User: The target is a bacterial methyltransferase domain-containing protein: MDRKPEPELMDDEAQALAYAQADFSEAHDRFVALFTECFPGEPGSGVCLDLGCGPADVLVRFARAHPACRLDGVDGAPAMLALAECAVGAAHLQDRVRLIHGYLPGAELPGRDYDAVISNSLLHHLAVPAVLWETAKRYGRPGAALFVMDLLRPDTPARLDELVRRHAADAPSVLQRDFRNSLLAAYRPDEVKAQLEHAGLGSCRVSVISDRHWIAFGRL

The starting binder is a nanobody: QVQLQESGGGLVQAGGSLRLSCAASGYAISLYLMAWYRQAPGKEREFVAAIKRDGSTFYADSVKGRFTISRDNAKNTVYLQMNSLKPEDTAVYYCAAALRYRRRGFLYWGQGTQVTVSS

The predicted pose of the binder on its target:
Amino acid sequence: MDRKPEPELMDDEAQALAYAQADFSEAHDRFVALFTECFPGEPGSGVCLDLGCGPADVLVRFARAHPACRLDGVDGAPAMLALAECAVGAAHLQDRVRLIHGYLPGAELPGRDYDAVISNSLLHHLAVPAVLWETAKRYGRPGAALFVMDLLRPDTPARLDELVRRHAADAPSVLQRDFRNSLLAAYRPDEVKAQLEHAGLGSCRVSVISDRHWIAFGRL
Amino acid sequence: QVQLQESGGGLVQAGGSLRLSCAASGYAISLYLMAWYRQAPGKEREFVAAIKRDGSTFYADSVKGRFTISRDNAKNTVYLQMNSLKPEDTAVYYCAAALRYRRRGFLYWGQGTQVTVSS
Repeated sequence: MDRKPEPELMDDEAQALAYAQADFSEAHDRFVALFTECFPGEPGSGVCLDLGCGPADVLVRFARAHPACRLDGVDGAPAMLALAECAVGAAHLQDRVRLIHGYLPGAELPGRDYDAVISNSLLHHLAVPAVLWETAKRYGRPGAALFVMDLLRPDTPARLDELVRRHAADAPSVLQRDFRNSLLAAYRPDEVKAQLEHAGLGSCRVSVISDRHWIAFGRL
Repeated sequence: QVQLQESGGGLVQAGGSLRLSCAASGYAISLYLMAWYRQAPGKEREFVAAIKRDGSTFYADSVKGRFTISRDNAKNTVYLQMNSLKPEDTAVYYCAAALRYRRRGFLYWGQGTQVTVSS
């Protein structure tokens, strides 16, 4: 079935309060474990860039798993950066983690030649997916590790319903709706491979890792 | 929506203490990440302290050991106890409430309260 961008919704505080009780820790732990599997021993004492870091839950986990690295997290939403600042501080990571307010495209980052560029769950929000790949190329050093994880768009409405039932059945209706909308906005592995080829990153690999996620990884 | 009103600012001599209050209305503060920020003239707003929904706290290095954030859920109020105040603590102090929602979330600010520390 065809991709549908996430709709603009009239979000209110009551819906946001229901959403805030969600636990994403399992998926975020998996992100870090898969990065380590794909890039053993990296980034070492290098510098990592997290594009679309949100509240920094992945970023903090990554920093803990890679204790010698420095990290920059970029997000355009002020509320996300406020939450990220608290998470980084609570983890005692303020000396290794820098948070940057910036929208993609167009953000000017203070760093260059990052040793790793990571992103989780940003791509499916992008109507112009090249924004992610070109930003990674612009700021990553030649040969930097690229690691991106995102949702996989299901083939049929029946498959979509099954995924929502399997992974979100006990969640509030707002979370079920958001998960459904994210799956409909997701890219498929063949579409991601084509995006990488168009960006000159055709040596990167795309792998399906579960019933609802893929990873794209390789060298910039 | 949650509405925030700070109070307790004023003029104090170096080494002194103040207690700021942030009274909230609309929704219970226990549902938010609650934080204090400050802004000195000509500078960007900077983080001071936060209390998470689970009650755990975090402080900027510049205030750690001198400031204490706390909350009283029954009064729907967040506090900032400021001890051993220094002239560099002079700023407008803002209470903030944050929630994650999708890609953006919500961030609410109070109107601020002035703290002036004289030497």

Where do they meet?

Reply: The nanobody covers two helical stretches of the target, around Glu13 to Ala20 and Pro78 to Ala90, while its CDR3 loop reaches toward target His125 and Asp178. Numbering is sequential along each chain, with no antibody scheme. All structures and effects on binding here are computed, not measured.

User: Binder Tyr101, in CDR3, hydrogen-bonds to target Asp11 and lies against Ala16 and Tyr19. Is Tyr101Phe a better binder than the start?

Reply: No, it's predicted to be far poorer, with no reliable binding pose. The swap removes only a hydroxyl, and the contacts don't settle why that costs so much.

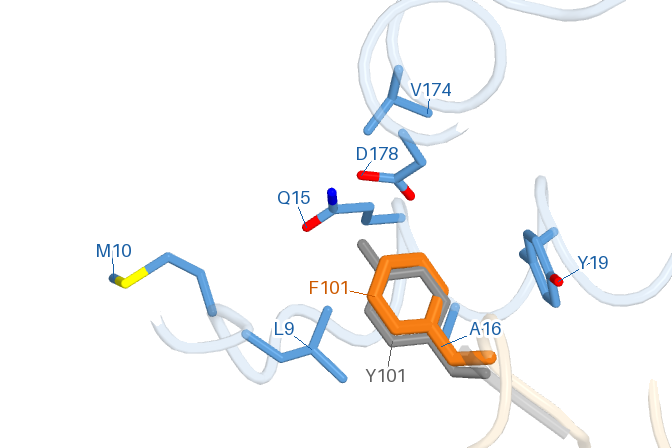
Tyr101Phe, with the old side chain gray, the new one orange, and target residues including Ala16 and Tyr19 blue. Each close-up shows one of several predicted models, with close polar atoms joined by dashes; the text goes by what most predictions agree on, which may be fewer bonds.

User: Binder Ala98, in CDR3, touches target Leu83. Is Ala98Phe an upgrade?

Reply: No, it's a large predicted downgrade. The mutant can't be placed with confidence; probably a space that suits a methyl group has no room for a ring.

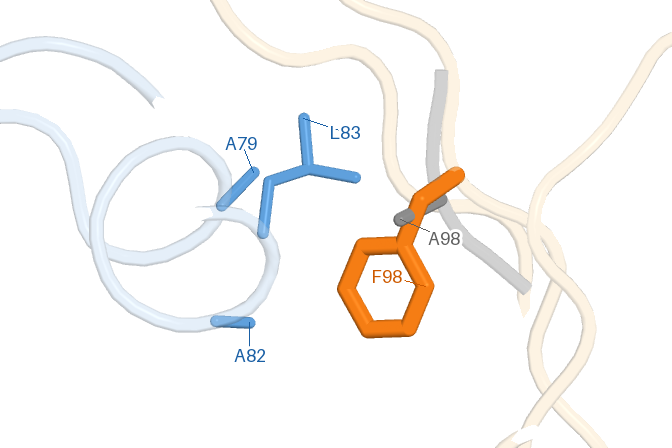
Ala98Phe beside target Ala79, Ala82 and Leu83.

User: Leu31Ile/Ala98Asp changes a CDR1 contact with target Leu17 and that same contact with Leu83. Is it stronger?

Reply: No, it's computed to be much weaker, and its pose is uncertain. Burying a carboxylate against leucine is likely costly, though the isoleucine may contribute too.

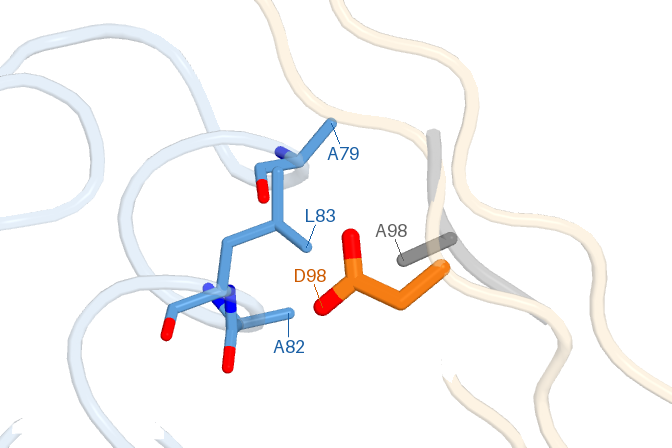
Ala98Asp laid onto the starting pose, near target Ala82 and Leu83.

User: In CDR3, Arg102 forms a salt bridge with target Asp178 and touches Tyr19, while binder Arg103 pairs with target Asp75 and touches His125. How would you classify Arg102Tyr/Arg103Gln?

Reply: As affinity-reducing, by prediction. No dependable complex emerges. Removing two positive charges that face aspartates is a plausible cause.

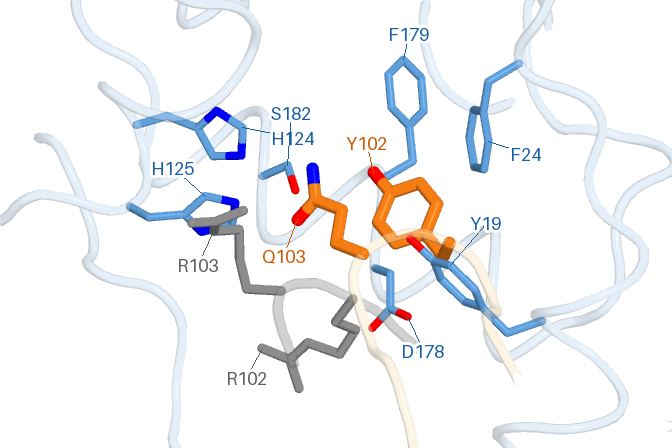
Arg102Tyr/Arg103Gln overlaid on the starting pose, with target Tyr19, His125 and Asp178.

User: Arg102Ser/Leu107Phe alters the partner of target Asp178 and a CDR3 leucine resting on target Pro78, Ala79 and Ala82. Is it a better binder?

Reply: No, it's expected to be far poorer, with no clear placement. Serine may fall short of the aspartate, or phenylalanine may crowd the helix; the pair doesn't separate these effects.

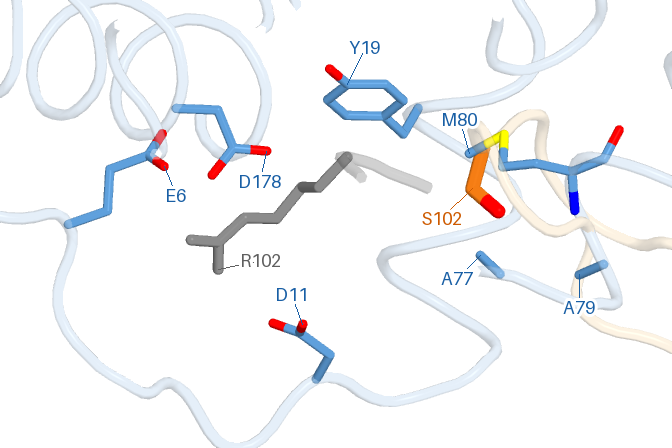
Arg102Ser on the starting pose, near target Glu6, Tyr19 and Asp178.

User: Binder Tyr32, in CDR1, hydrogen-bonds to target Glu13 and leans on Leu17. Is Tyr32Ser an upgrade?

Reply: No, it's modelled as a steep downgrade, and the interface is unresolved. Serine keeps a hydroxyl but probably lacks the reach for the glutamate and the surface to cover the leucine.

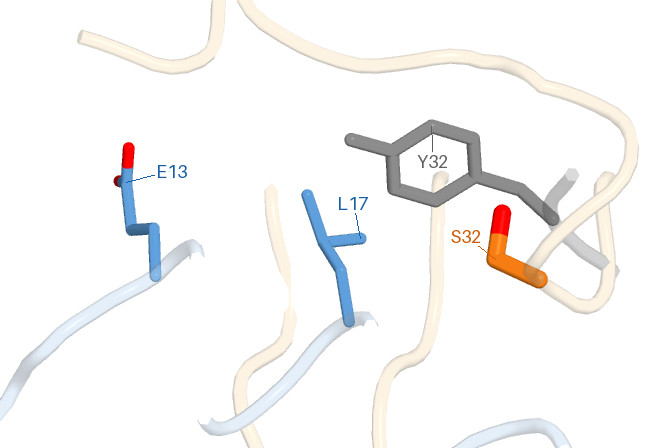
Tyr32Ser beside target Glu13 and Leu17.

User: Is Ala98Lys, at the contact with target Leu83, a stronger binder?

Reply: No, it's predicted to be much weaker, without a trustworthy pose. Aromatic and positive replacements each fail alone here, suggesting a tight, nonpolar space.

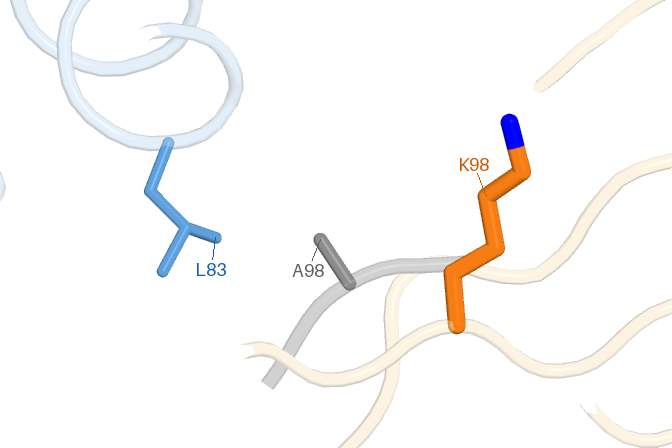
Ala98Lys beside target Leu83.

User: Classify Arg103Gln alone, which replaces the arginine meeting target Asp75 and His125.

Reply: Strongly affinity-reducing in the prediction, with no settled pose. Neutral glutamine probably can't replace arginine's charge and reach. The contacts don't explain why the loss is milder when Arg102Tyr accompanies it.

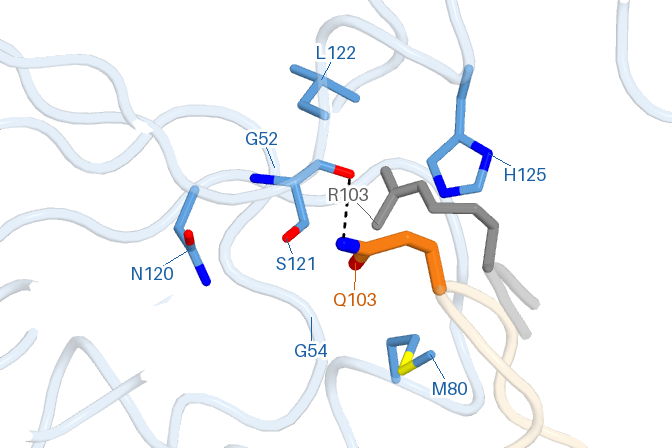
Arg103Gln among target Gly52, Ser121 and His125.

User: Binder Tyr32 bonds to target Glu13, and both it and CDR3's Leu99 touch target Leu17. Is Tyr32Lys/Leu99Tyr a better binder?

Reply: No, it's computed to be far poorer, and its contacts can't be assigned reliably. Losing the ring at 32 may hurt, as may adding bulk at 99.

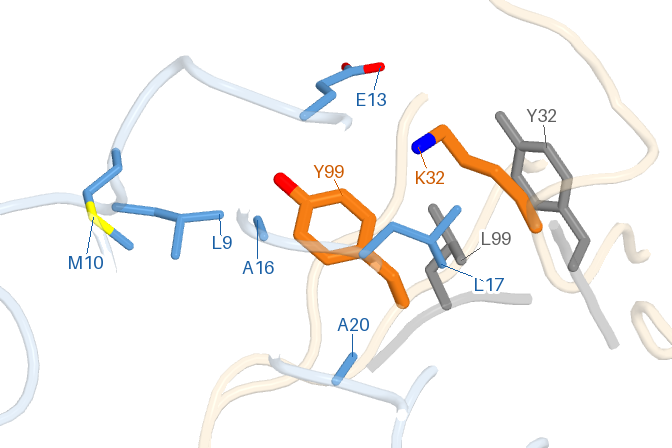
Tyr32Lys/Leu99Tyr near target Glu13, Leu17 and Ala20.

User: CDR1's Leu33 sits against target Leu83 and Cys86, and CDR3's Arg100 against target Phe24, Pro55 and Met80. Is Leu33Lys/Arg100Lys an upgrade?

Reply: No, it's a major predicted downgrade with no convincing complex. A new charge on a nonpolar patch is one suspect, and losing arginine's flat packing surface is another.

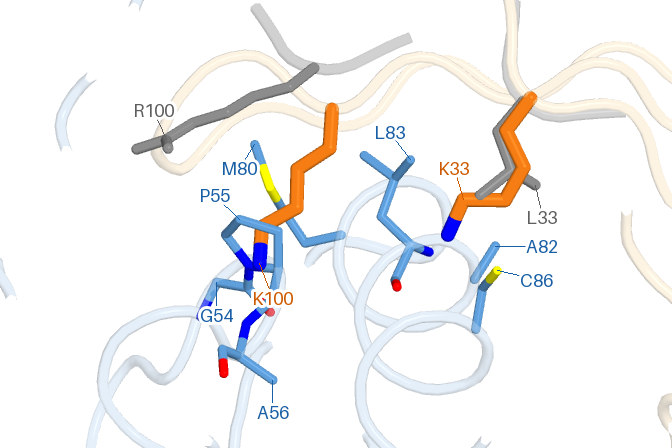
Leu33Lys/Arg100Lys laid onto the starting pose, with target Pro55, Met80, Leu83 and Cys86.

User: In CDR3, Arg104 and Gly105 only graze target Ala79 and Met80, with the arginine also brushing Ala77. Is Arg104Leu/Gly105Leu stronger?

Reply: No, it's expected to be much weaker, and its placement is doubtful. Such light contacts explain little, but the loop may need glycine's backbone freedom or lack room for two leucines.

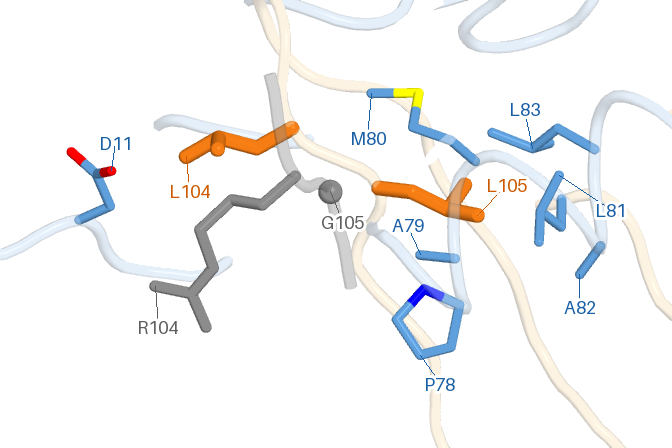
Arg104Leu/Gly105Leu overlaid on the starting pose, near target Asp11, Ala79 and Met80.

User: Classify Leu99Val, at the CDR3 contact with target Leu17.

Reply: Strongly affinity-enhancing, as modelled, so it becomes the current lead. Valine keeps target Leu17 and adds Ala20. The shorter, branched side chain probably lets the loop sit more snugly against the helix while staying nonpolar.

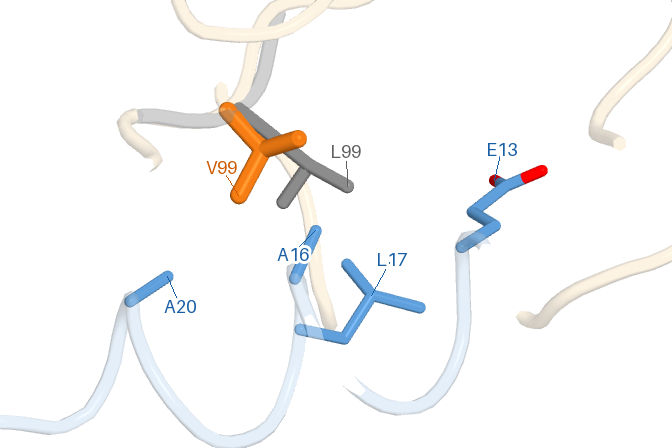
Leu99Val beside target Ala16, Leu17 and Ala20.

User: With Val99 carried forward, binder Arg104 touches target Ala77, and binder Leu107 touches target Pro78 and Ala79. Is Arg104Gly/Leu107Phe a better binder than the current lead?

Reply: No, it's predicted to be far poorer, with no reliable pose. Both mutants containing Phe107 fare badly, hinting at crowding, but neither isolates that swap.

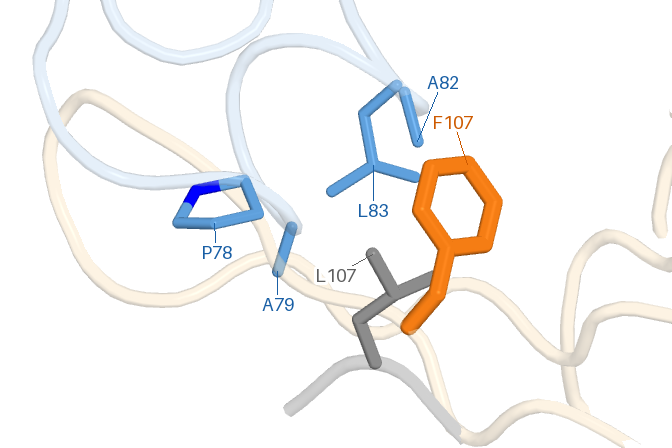
Leu107Phe on the earlier design's pose, near target Pro78, Ala79 and Ala82.

User: CDR2's Phe58 covers target Cys86, Gly89 and Ala90, and binder Arg100 now meets target Tyr19, Pro55 and Met80. Is Phe58Asn/Arg100Ala an upgrade?

Reply: No, it's a large computed downgrade. Asn58 keeps target Cys86 and Gly89, and Ala100 keeps only Met80. Elsewhere, binder Arg102 and Tyr108 gain hydrogen bonds to target Ser182 and Glu13 respectively, and binder Arg103 reaches target Gly52. These apparently don't offset the lost packing, perhaps chiefly that at 100.

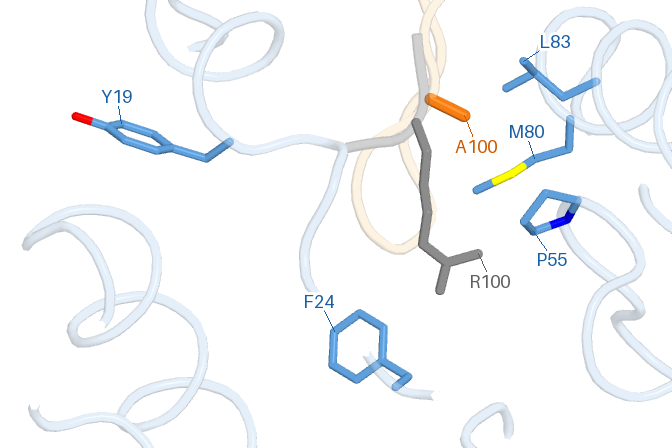
Arg100Ala among target Tyr19, Pro55 and Met80.

User: Phe58Lys/Arg104Gly replaces the ring over target Cys86, Gly89 and Ala90 and the arginine on target Ala77. Is it stronger?

Reply: No, it's modelled as much weaker and can't be positioned confidently. Gly104 again appears in a losing pair and may loosen the loop, though lysine could also suit the nonpolar patch poorly.

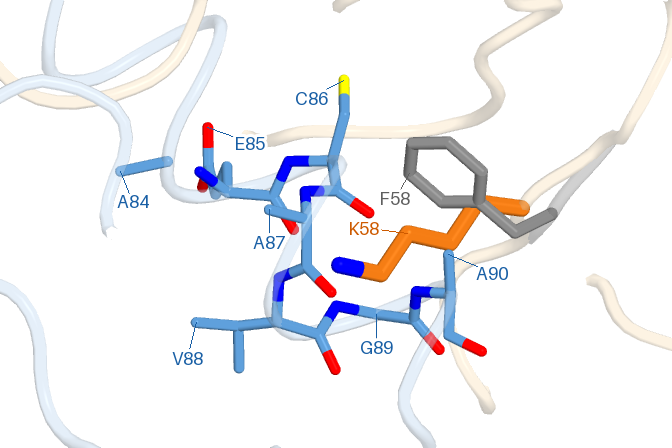
Phe58Lys laid onto the earlier design's pose, with target Cys86, Gly89 and Ala90.

User: Binder Arg100 lies along target Tyr19, Pro55 and Met80, and binder Tyr101 along target Ala16 and Tyr19. Classify Arg100Ile/Tyr101Ile.

Reply: Sharply affinity-reducing, by prediction, with an uncertain interface. Adjacent isoleucines, branched close to the backbone, may strain the loop, and neither has arginine's reach.

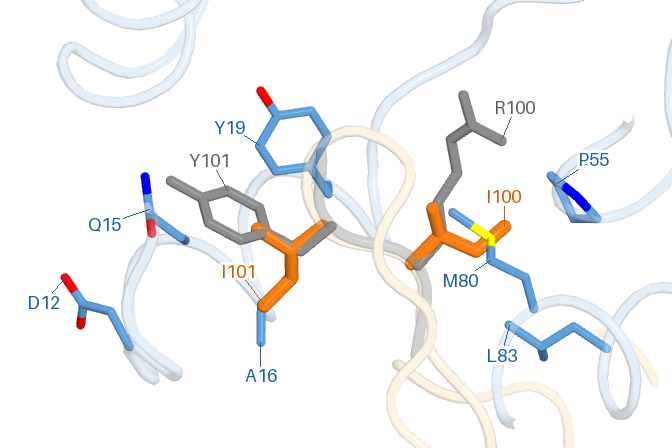
Arg100Ile/Tyr101Ile near target Ala16, Tyr19, Pro55 and Met80.

User: Phe58Gly/Arg102Lys changes the ring on target Cys86, Gly89 and Ala90 and the salt-bridge partner of target Asp178. Is it a better binder?

Reply: Yes, it's predicted to be better and becomes the current lead. Gly58 only skims its patch, Lys102 touches target Asp178 without the salt bridge, and binder Tyr59 gains a backbone hydrogen bond to target Gln94. Removing the ring may let the backbone approach while lysine preserves the charge, but neither swap is tested alone.

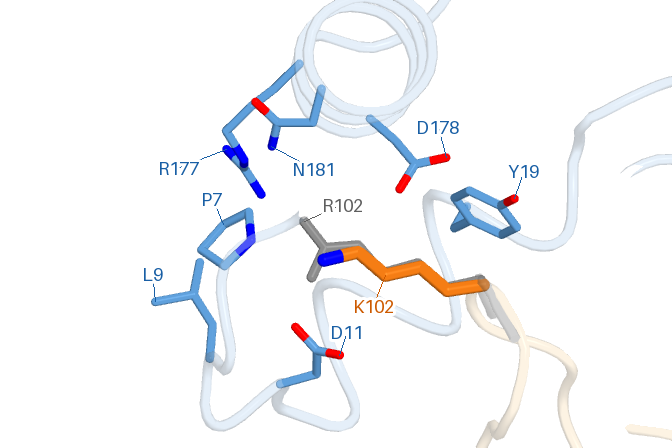
Arg102Lys near target Asp11, Tyr19 and Asp178.

User: In this lead, CDR2's Lys52 touches target Cys86. Binder Tyr101 hydrogen-bonds to target Gln15 and contacts Asp11, Ala16 and Tyr19. Is Lys52Leu/Tyr101Gly an upgrade?

Reply: Yes, it's a computed upgrade, and both swaps are kept. Leu52 spans target Cys86 and Ala90, while Gly101 makes only glancing contact. Binder Phe47 gains target Cys86, binder Arg100 gains target Ala20, and binder Lys102 hydrogen-bonds to the backbone of target Asp178. Binder Val2 loses its backbone bond to target Glu13. Leucine plausibly suits the nonpolar patch, and glycine may let CDR3 settle in a way phenylalanine or isoleucine can't, though the credit can't be divided.

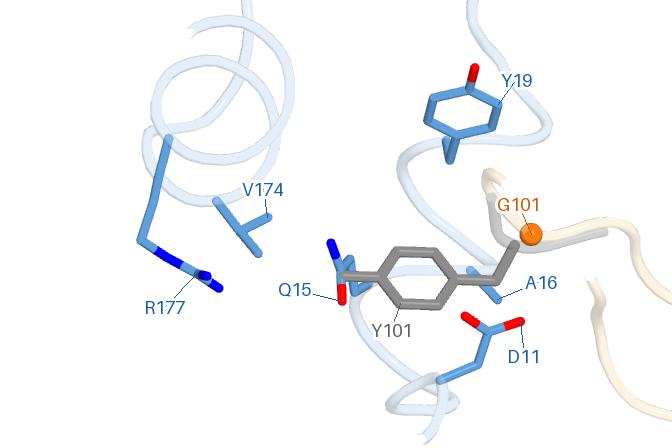
Tyr101Gly beside target Asp11, Gln15, Ala16 and Tyr19.

User: Which design comes out best overall?

Reply: The one carrying Lys52Leu/Phe58Gly/Leu99Val/Tyr101Gly/Arg102Lys. It is predicted to bind far better than the start, with a confidently modelled interface.

Its sequence is: QVQLQESGGGLVQAGGSLRLSCAASGYAISLYLMAWYRQAPGKEREFVAAILRDGSTGYADSVKGRFTISRDNAKNTVYLQMNSLKPEDTAVYYCAAAVRGKRRGFLYWGQGTQVTVSS

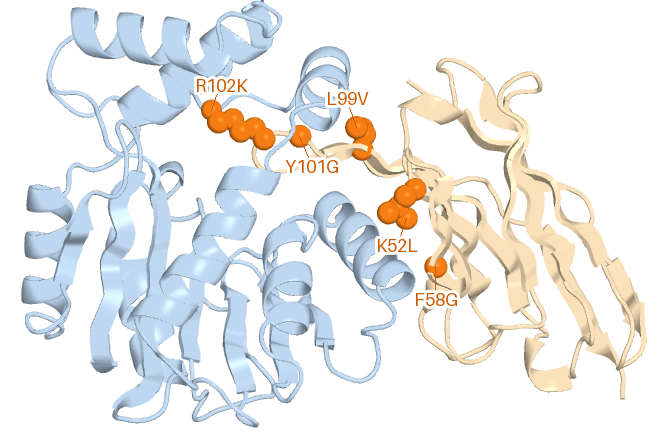
The whole final complex, with the target pale blue, the binder pale orange, and side chains that differ from the start as orange spheres.

User: What does this target want from a binder?

Reply: The predictions favor closely fitted nonpolar side chains on its two helices: binder Leu31 and Val99 on target Leu17, binder Leu33 and Ala98 on target Leu83, binder Leu52 on target Cys86, and binder Leu107 by target Pro78. Valine at 99 is the only gain traced to a single swap.

Around that core, they favor tyrosines that reach acidic residues, with binder Tyr32 and Tyr108 bonding to target Glu13 and binder Tyr37 to target Glu85. CDR3 does best with long, positive side chains: Arg100 along target Tyr19, Pro55 and Met80, binder Lys102 bridging target Glu6 and Asp178, and binder Arg103 against target His125. Positions 58 and 101 can be glycine, at least alongside their partner swaps.

They disfavor bulk or charge at 98, serine at 32, phenylalanine at 101 and neutral glutamine at 103. Less certainly, since the evidence comes from paired swaps, they also argue against charge at 33, a ring at 107, and replacing binder Arg100, Arg104 or Gly105.